# Mutating a minibinder against a Synechocystis lysozyme inhibitor domain

The target was the C-type lysozyme inhibitor domain-containing protein from Synechocystis.

Target sequence: MKNYRSTLLGRPGKIALVALILGSLGLGMPSHGQEAQTYHCSPTETLVIRMVEGSAIEVTLPDGRTVVLPKAESASGAKYSNGSLTVWSKGNTALVEEGGTVKWQDCVKI

Starting binder sequence: DKSERELLEAIDNEIEKLEEIEDEEEVIREISEFVEYLKENFGEVPDVEDLVELLKKAKTKEKVLEHLKDFKIMLTLVLRNQ

Predicted starting complex, target first:
Amino acid sequence: MKNYRSTLLGRPGKIALVALILGSLGLGMPSHGQEAQTYHCSPTETLVIRMVEGSAIEVTLPDGRTVVLPKAESASGAKYSNGSLTVWSKGNTALVEEGGTVKWQDCVKI
Amino acid sequence: DKSERELLEAIDNEIEKLEEIEDEEEVIREISEFVEYLKENFGEVPDVEDLVELLKKAKTKEKVLEHLKDFKIMLTLVLRNQ
Repeated sequence: MKNYRSTLLGRPGKIALVALILGSLGLGMPSHGQEAQTYHCSPTETLVIRMVEGSAIEVTLPDGRTVVLPKAESASGAKYSNGSLTVWSKGNTALVEEGGTVKWQDCVKI
Repeated sequence: DKSERELLEAIDNEIEKLEEIEDEEEVIREISEFVEYLKENFGEVPDVEDLVELLKKAKTKEKVLEHLKDFKIMLTLVLRNQ
């Protein structure tokens, strides 16, 4: 009876890892090629940008709002705006403006 | 770099000048001159050709100022990350 426990300790860790992998594969969602990009605007403020249809983005702001913003004309980097909320990105940095006021800046992609 | 800092100053000065001009036709004449200045002095700075094209297409003071202020934002980001 006790010897079965030591056998289980020797092998169950490997079996459990395989079972977790198989379980994840059975419930995994297919990749759609739309990858979210995460930025840190400060130690506690996160900006998440995901490309959506029509060259627009879905942005999750550090205050928790989620908004879809169409692409706008820009000479430099990328601009996405609905007229009142604007997200700017260039390279690994981003900035958010609302109502003509910069709300979050120095957001760096992680 | 030095050229990008000089461009930022030139853009700031142009914005200030344009904000004091109320006549739309005078704004368009002023920006036409600024476009040539940009091409002659900053044509090798990244994105300036695209800025020139947007400024040439702009037909209102509001749109001209929008393009200049947008470019200032992006140029400022570039300079802060050097």

All structures and binding effects described here were computed, and none was measured.

## The binder's loop and helix 4

The first step combined D47E and M74D. The binder's loop residue Asp47 had hydrogen-bonded to target Ser76 and formed a salt bridge with Lys90, while Met74 in helix 4 lay against target Ser76, Trp88 and Lys90. The pair was predicted to be strongly deleterious, and the variant could not be placed reliably on the target. Burying a carboxylate beside Trp88 may have been costly, as may lengthening the loop's acid, but the two effects could not be separated.

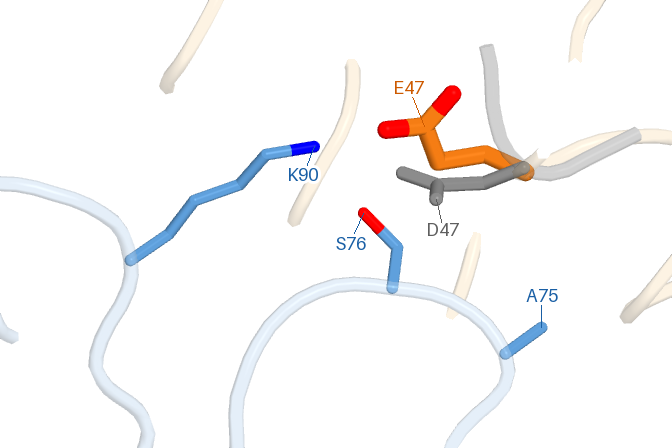
D47E overlaid on the baseline pose near target Ala75, Ser76 and Lys90, with the old side chain gray, the new one orange and target residues blue. Throughout, dashed lines are the polar contacts of just the one model drawn; only those that persist from model to model count as bonds in the text.

Next came L77F with V78K. Binder Leu77 had only grazed target Thr93 and Leu95, and Val78 had rested on target Lys90. Predicted affinity decreased. Phe77 reached target Leu95 and Gln105, but Lys78 held no lasting contact. Repulsion between the two lysines was a plausible cause, though the ring could also have contributed.

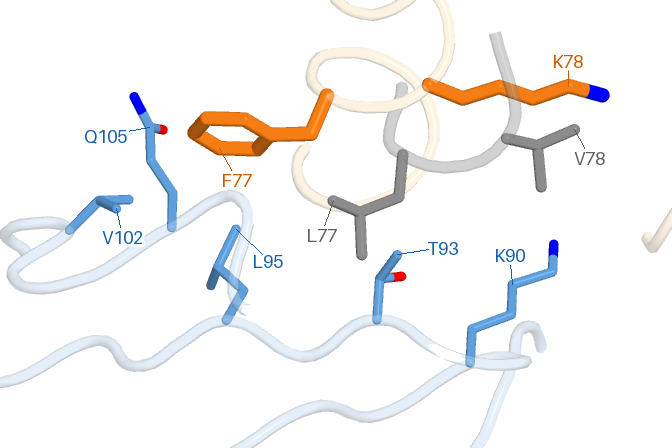
L77F and V78K with target Lys90, Thr93, Leu95 and Gln105.

N81Q lengthened a helix 4 amide that had just brushed target Thr93. This mutation was predicted to be neutral, so the starting design remained the baseline. Gln81 settled against Thr93 and hydrogen-bonded to it. Such a bond may gain little when it replaces bonds to water and restrains a flexible side chain.

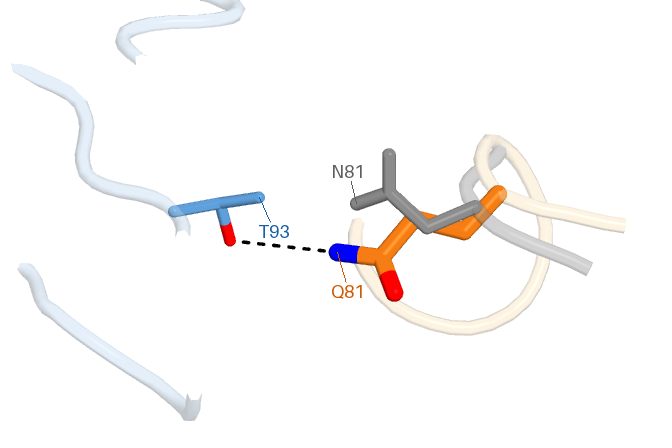
N81Q beside target Thr93.

E66D and R80K preserved the charges of two binder residues that had formed salt bridges, Glu66 with target Lys79 and Arg80 with target Asp106. Together they were predicted to impair binding. Lys80 still paired with Asp106, whereas Asp66 lost its partner. The shorter acid probably lacked the reach, although lysine may also have been an imperfect substitute for arginine.

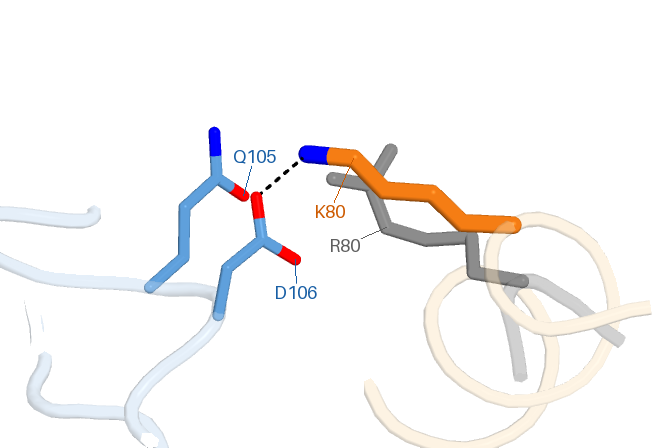
R80K with target Gln105 and Asp106.

The following step paired D70N with N81Y. Binder Asp70 had lain against target Trp88 and Lys79, forming a salt bridge with the latter, while Asn81 had skimmed target Thr93. The combination was predicted to be very harmful, and no trustworthy complex emerged. Either the lost charge or the bulk of tyrosine could have been responsible.

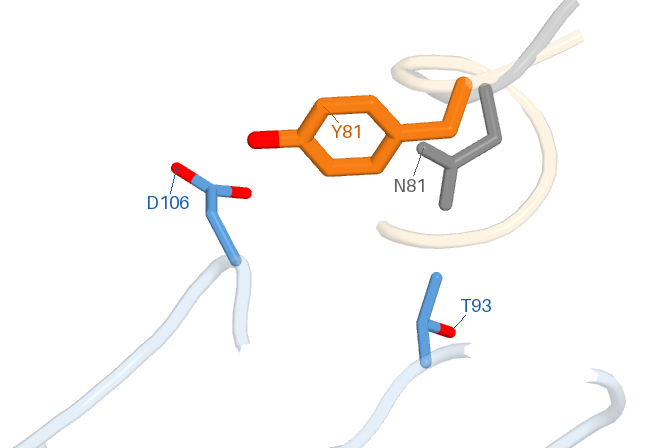
N81Y superimposed on the baseline pose, with target Thr93 and Asp106.

R80S, made alone, replaced the binder arginine that had paired with target Asp106. It was predicted to be deleterious. Ser80 made only glancing contact with the aspartate, suggesting that this position needed a long, positively charged side chain.

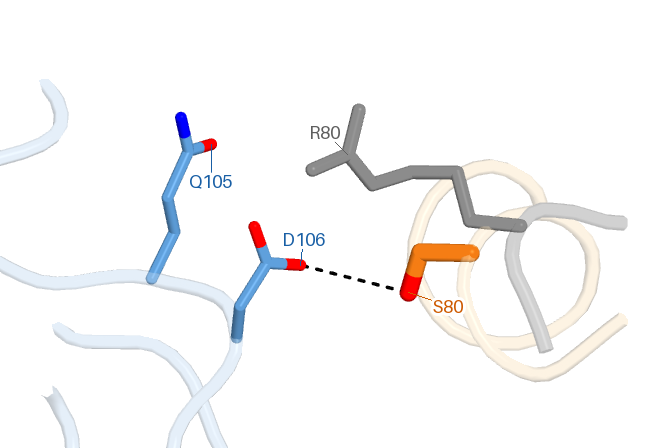
R80S near target Gln105 and Asp106.

D47R and E66F changed two binder acids, the respective partners of target Lys90 and Lys79. Predicted affinity decreased sharply, and the binding arrangement was too uncertain to assign contacts. Removing both acids while putting a positive charge near Lys90 probably spoiled the electrostatic match, though neither mutation could be blamed individually.

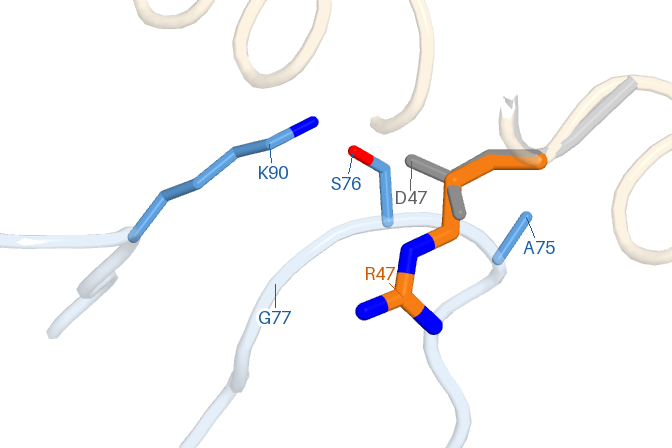
D47R laid onto the baseline pose, with target Ala75, Ser76, Gly77 and Lys90.

## Around target Trp88 and Lys90

M74V put a smaller, branched hydrophobic residue where the binder's methionine had touched target Ser76, Trp88 and Lys90. It was predicted to improve binding greatly, and the variant became the baseline. Val74 touched the same three residues, so its list of partners did not explain the gain. A compact nonpolar side chain may have let the helix seat more comfortably, with less flexibility to lose on binding.

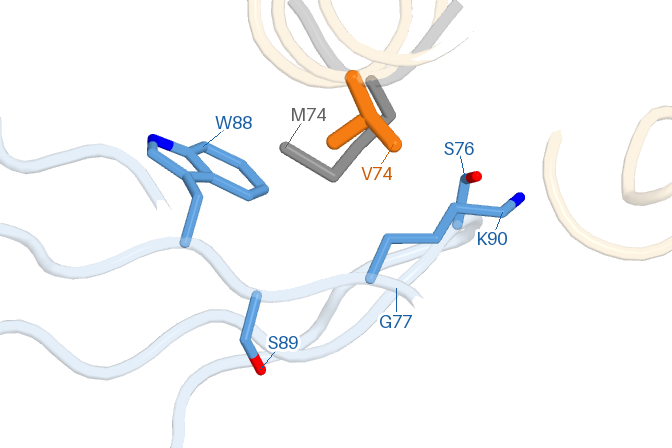
M74V among target Ser76, Gly77, Trp88, Ser89 and Lys90.

With Val74 in place, D47S altered the loop aspartate that had engaged target Ser76 and Lys90. The mutation was predicted to be highly deleterious. Ser47 kept both the hydrogen bond and the packing with Ser76, and binder Leu77 gained contact with target Leu95, but the salt bridge was gone. That pointed to the negative charge as a major part of Asp47's contribution.

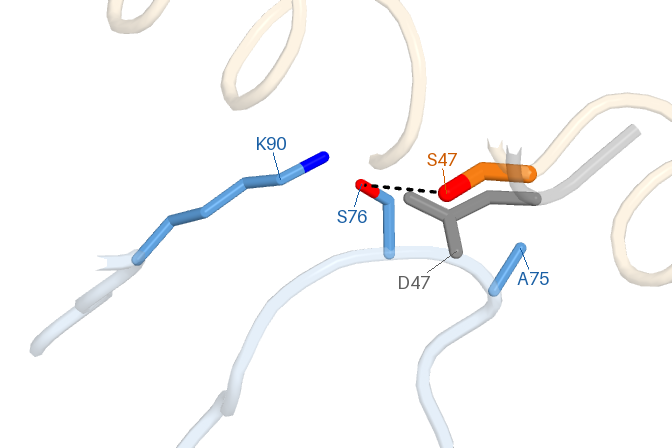
D47S with target Ala75, Ser76 and Lys90.

L77Y replaced a binder leucine that, in this baseline, sat against target Thr93 and Ala94. Predicted affinity decreased. Tyr77 exchanged those partners for target Leu95, and binder Arg80 picked up a hydrogen bond to target Gln105. The rigid ring perhaps could not fit where leucine had, which would also be consistent with the earlier step containing L77F.

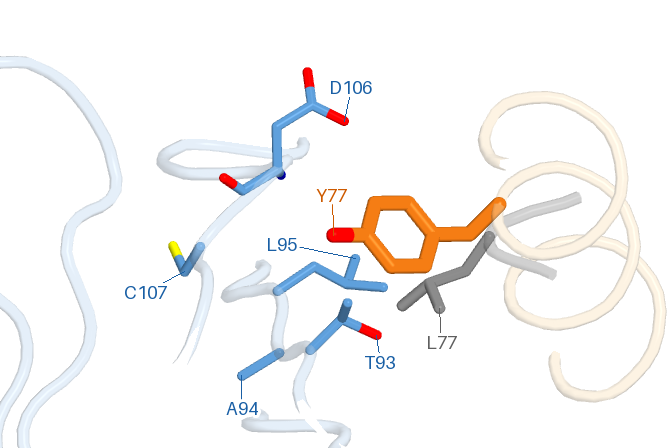
L77Y near target Thr93, Ala94 and Leu95.

## Helices 2 and 3 and the loop between them

K57N changed a lysine in binder helix 3 that had formed a salt bridge with target Glu73. It was predicted to be harmless, but brought no gain and was not kept. Asn57 had no persistent target contact. Unlike the bridge from Asp47, this one appeared dispensable, possibly because water competed well for both charges.

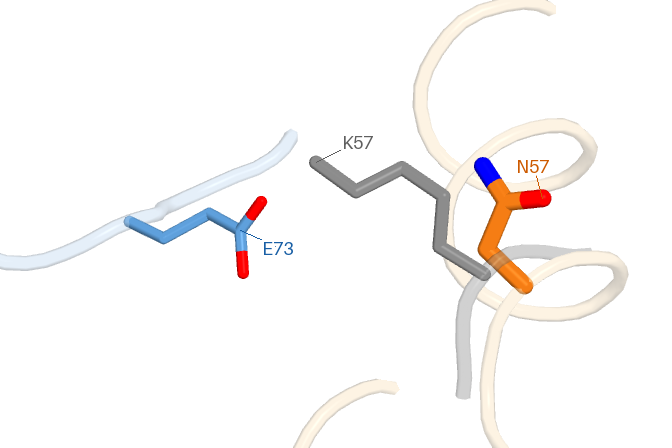
K57N and target Glu73.

P46E and D50S were then made together. The binder's loop residue Pro46 had had no stable partner, and Asp50 in helix 3 had leaned on target Ala75. The pair was predicted to be beneficial, and both joined Val74 in the baseline. Glu46 formed an additional salt bridge to target Lys90, while Ser50 stayed on Ala75. Binder Leu51 now also met Ala75, and Arg80 hydrogen-bonded to target Gln105. The new charge pair was an appealing explanation, but removing a charge beside the nonpolar alanine could have helped too.

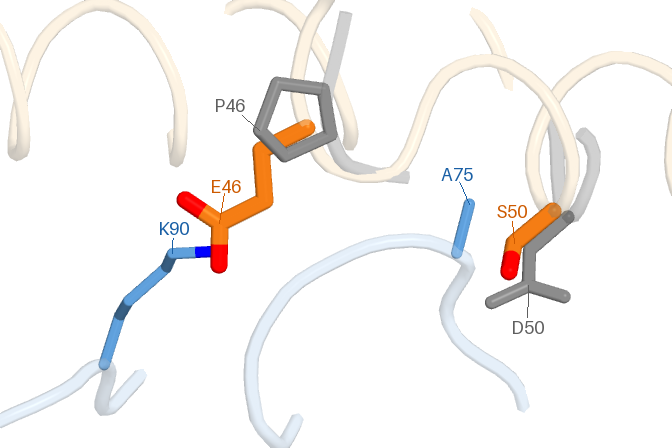
P46E and D50S with target Ala75 and Lys90.

Y37E replaced a tyrosine in binder helix 2 that had made no sustained contact with the target. The change was predicted to be neutral and was not carried forward. Glu37 did not engage the target either, which probably explained the result. Binder Leu51 slipped off target Ala75 at no evident cost.

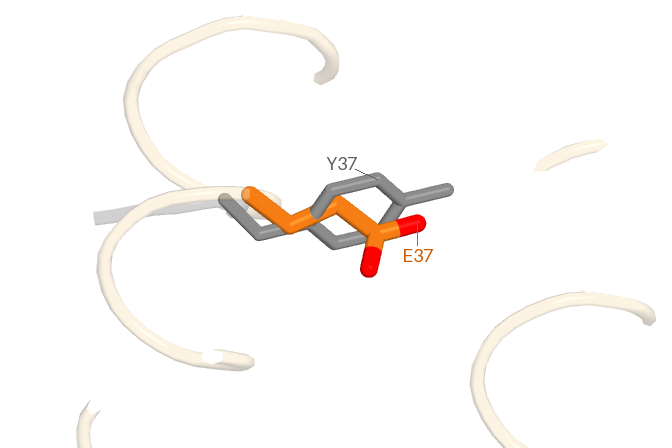
Y37E, with no target residue near enough to draw.

## The target strands from Trp88 to Leu95, and binder helix 2

L77M gave the binder an unbranched side chain where leucine had contacted target Thr93 and Ala94. Predicted affinity increased, and Met77 entered the baseline. It retained both partners and added target Trp88, Ser89 and Leu95. Methionine's length and flexibility likely allowed it to follow the strand surface more closely than leucine or an aromatic ring could.

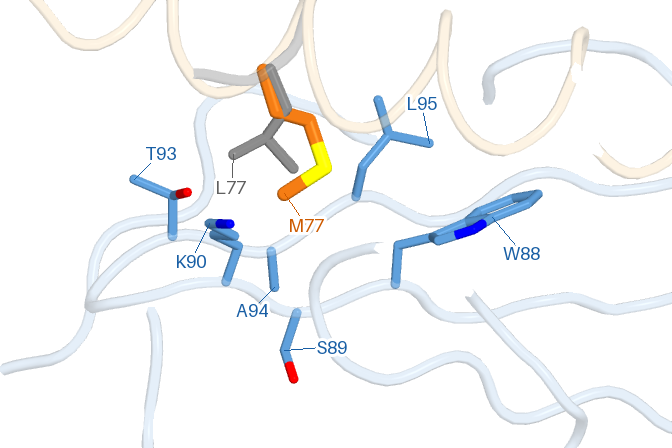
L77M with target Trp88, Ser89, Lys90, Thr93, Ala94 and Leu95.

Y37E came up again on the Met77 baseline, where binder Tyr37 still lacked a regular target partner. Predicted affinity was essentially unchanged, and tyrosine stayed. Glu37 again found nothing to hold, as expected for a position away from the interface.

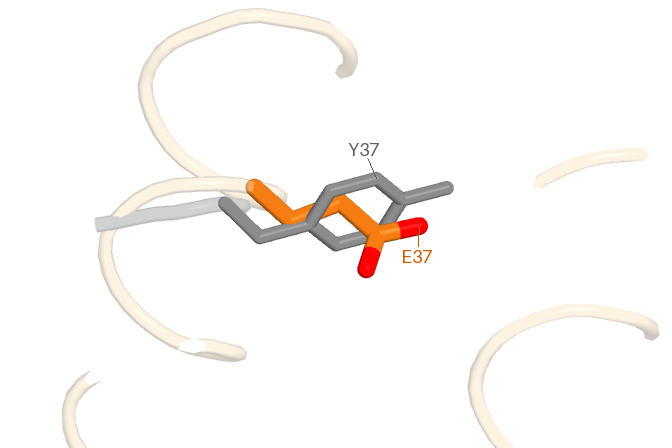
Y37E, with no target residue within drawing distance.

E46P and M77F restored the binder's loop proline and put a ring at position 77. Glu46 had paired with target Lys90, and Met77 had spanned target Trp88, Ser89 and Thr93 through Leu95. This step was predicted to impair binding severely. Pro46 made no salt bridge, and Phe77 kept only Leu95. Binder Val74 also lost contact with target Lys90, as did binder Asn81 with target Thr93. Lost charge pairing and poorer packing probably both mattered, in unknown proportions.

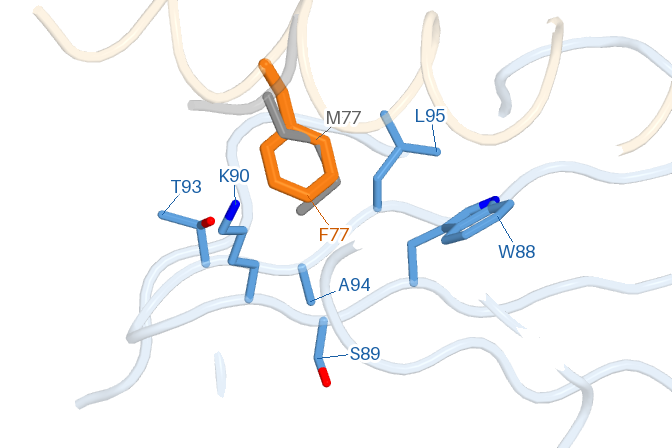
M77F beside target Trp88, Ser89, Lys90, Thr93, Ala94 and Leu95.

## The whole interface

The best design carried P46E, D50S, M74V and L77M. Its interface was modelled with confidence, and it was predicted to bind far better than the starting design.

Final binder sequence: DKSERELLEAIDNEIEKLEEIEDEEEVIREISEFVEYLKENFGEVEDVESLVELLKKAKTKEKVLEHLKDFKIVLTMVLRNQ

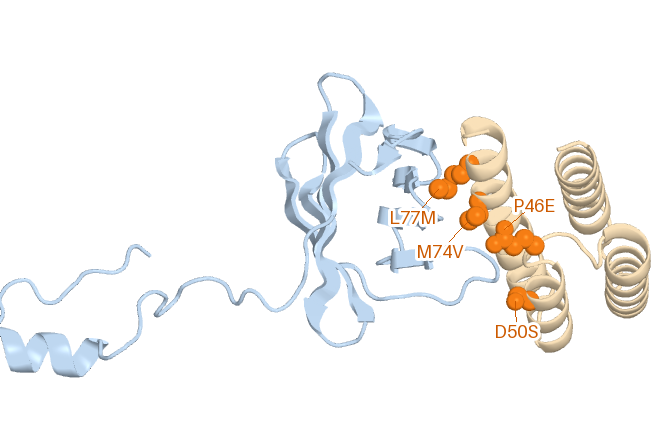
The final complex, with the target pale blue, the binder pale orange and side chains that differ from the start as orange spheres.

The predictions favored a nonpolar face on binder helix 4 lying across the target strands around Trp88 and Leu95. Compact valine suited position 74 and flexible methionine suited position 77, each supported by a single mutation. Binder Ile73 shared that surface, and Leu54 and Phe71 covered the target loop around Ala75, though these three were never varied.

Around that patch, the predictions favored complementary charges, most clearly binder Asp47 facing target Lys90 and Arg80 facing target Asp106. Evidence for Glu46 and Val78 by target Lys90, Ser50 by target Ala75, and Glu66 and Asp70 by target Lys79 came only from paired mutations. Binder positions 37, 57 and 81 tolerated the substitutions tried.

The changes to avoid, by these predictions, were removing the charge at binder position 47 or 80 and placing an aromatic ring at 77. With less certainty, they also argued against a charged residue at 74 or 78, tyrosine at 81, and resizing or neutralizing the acids that met the target's lysines.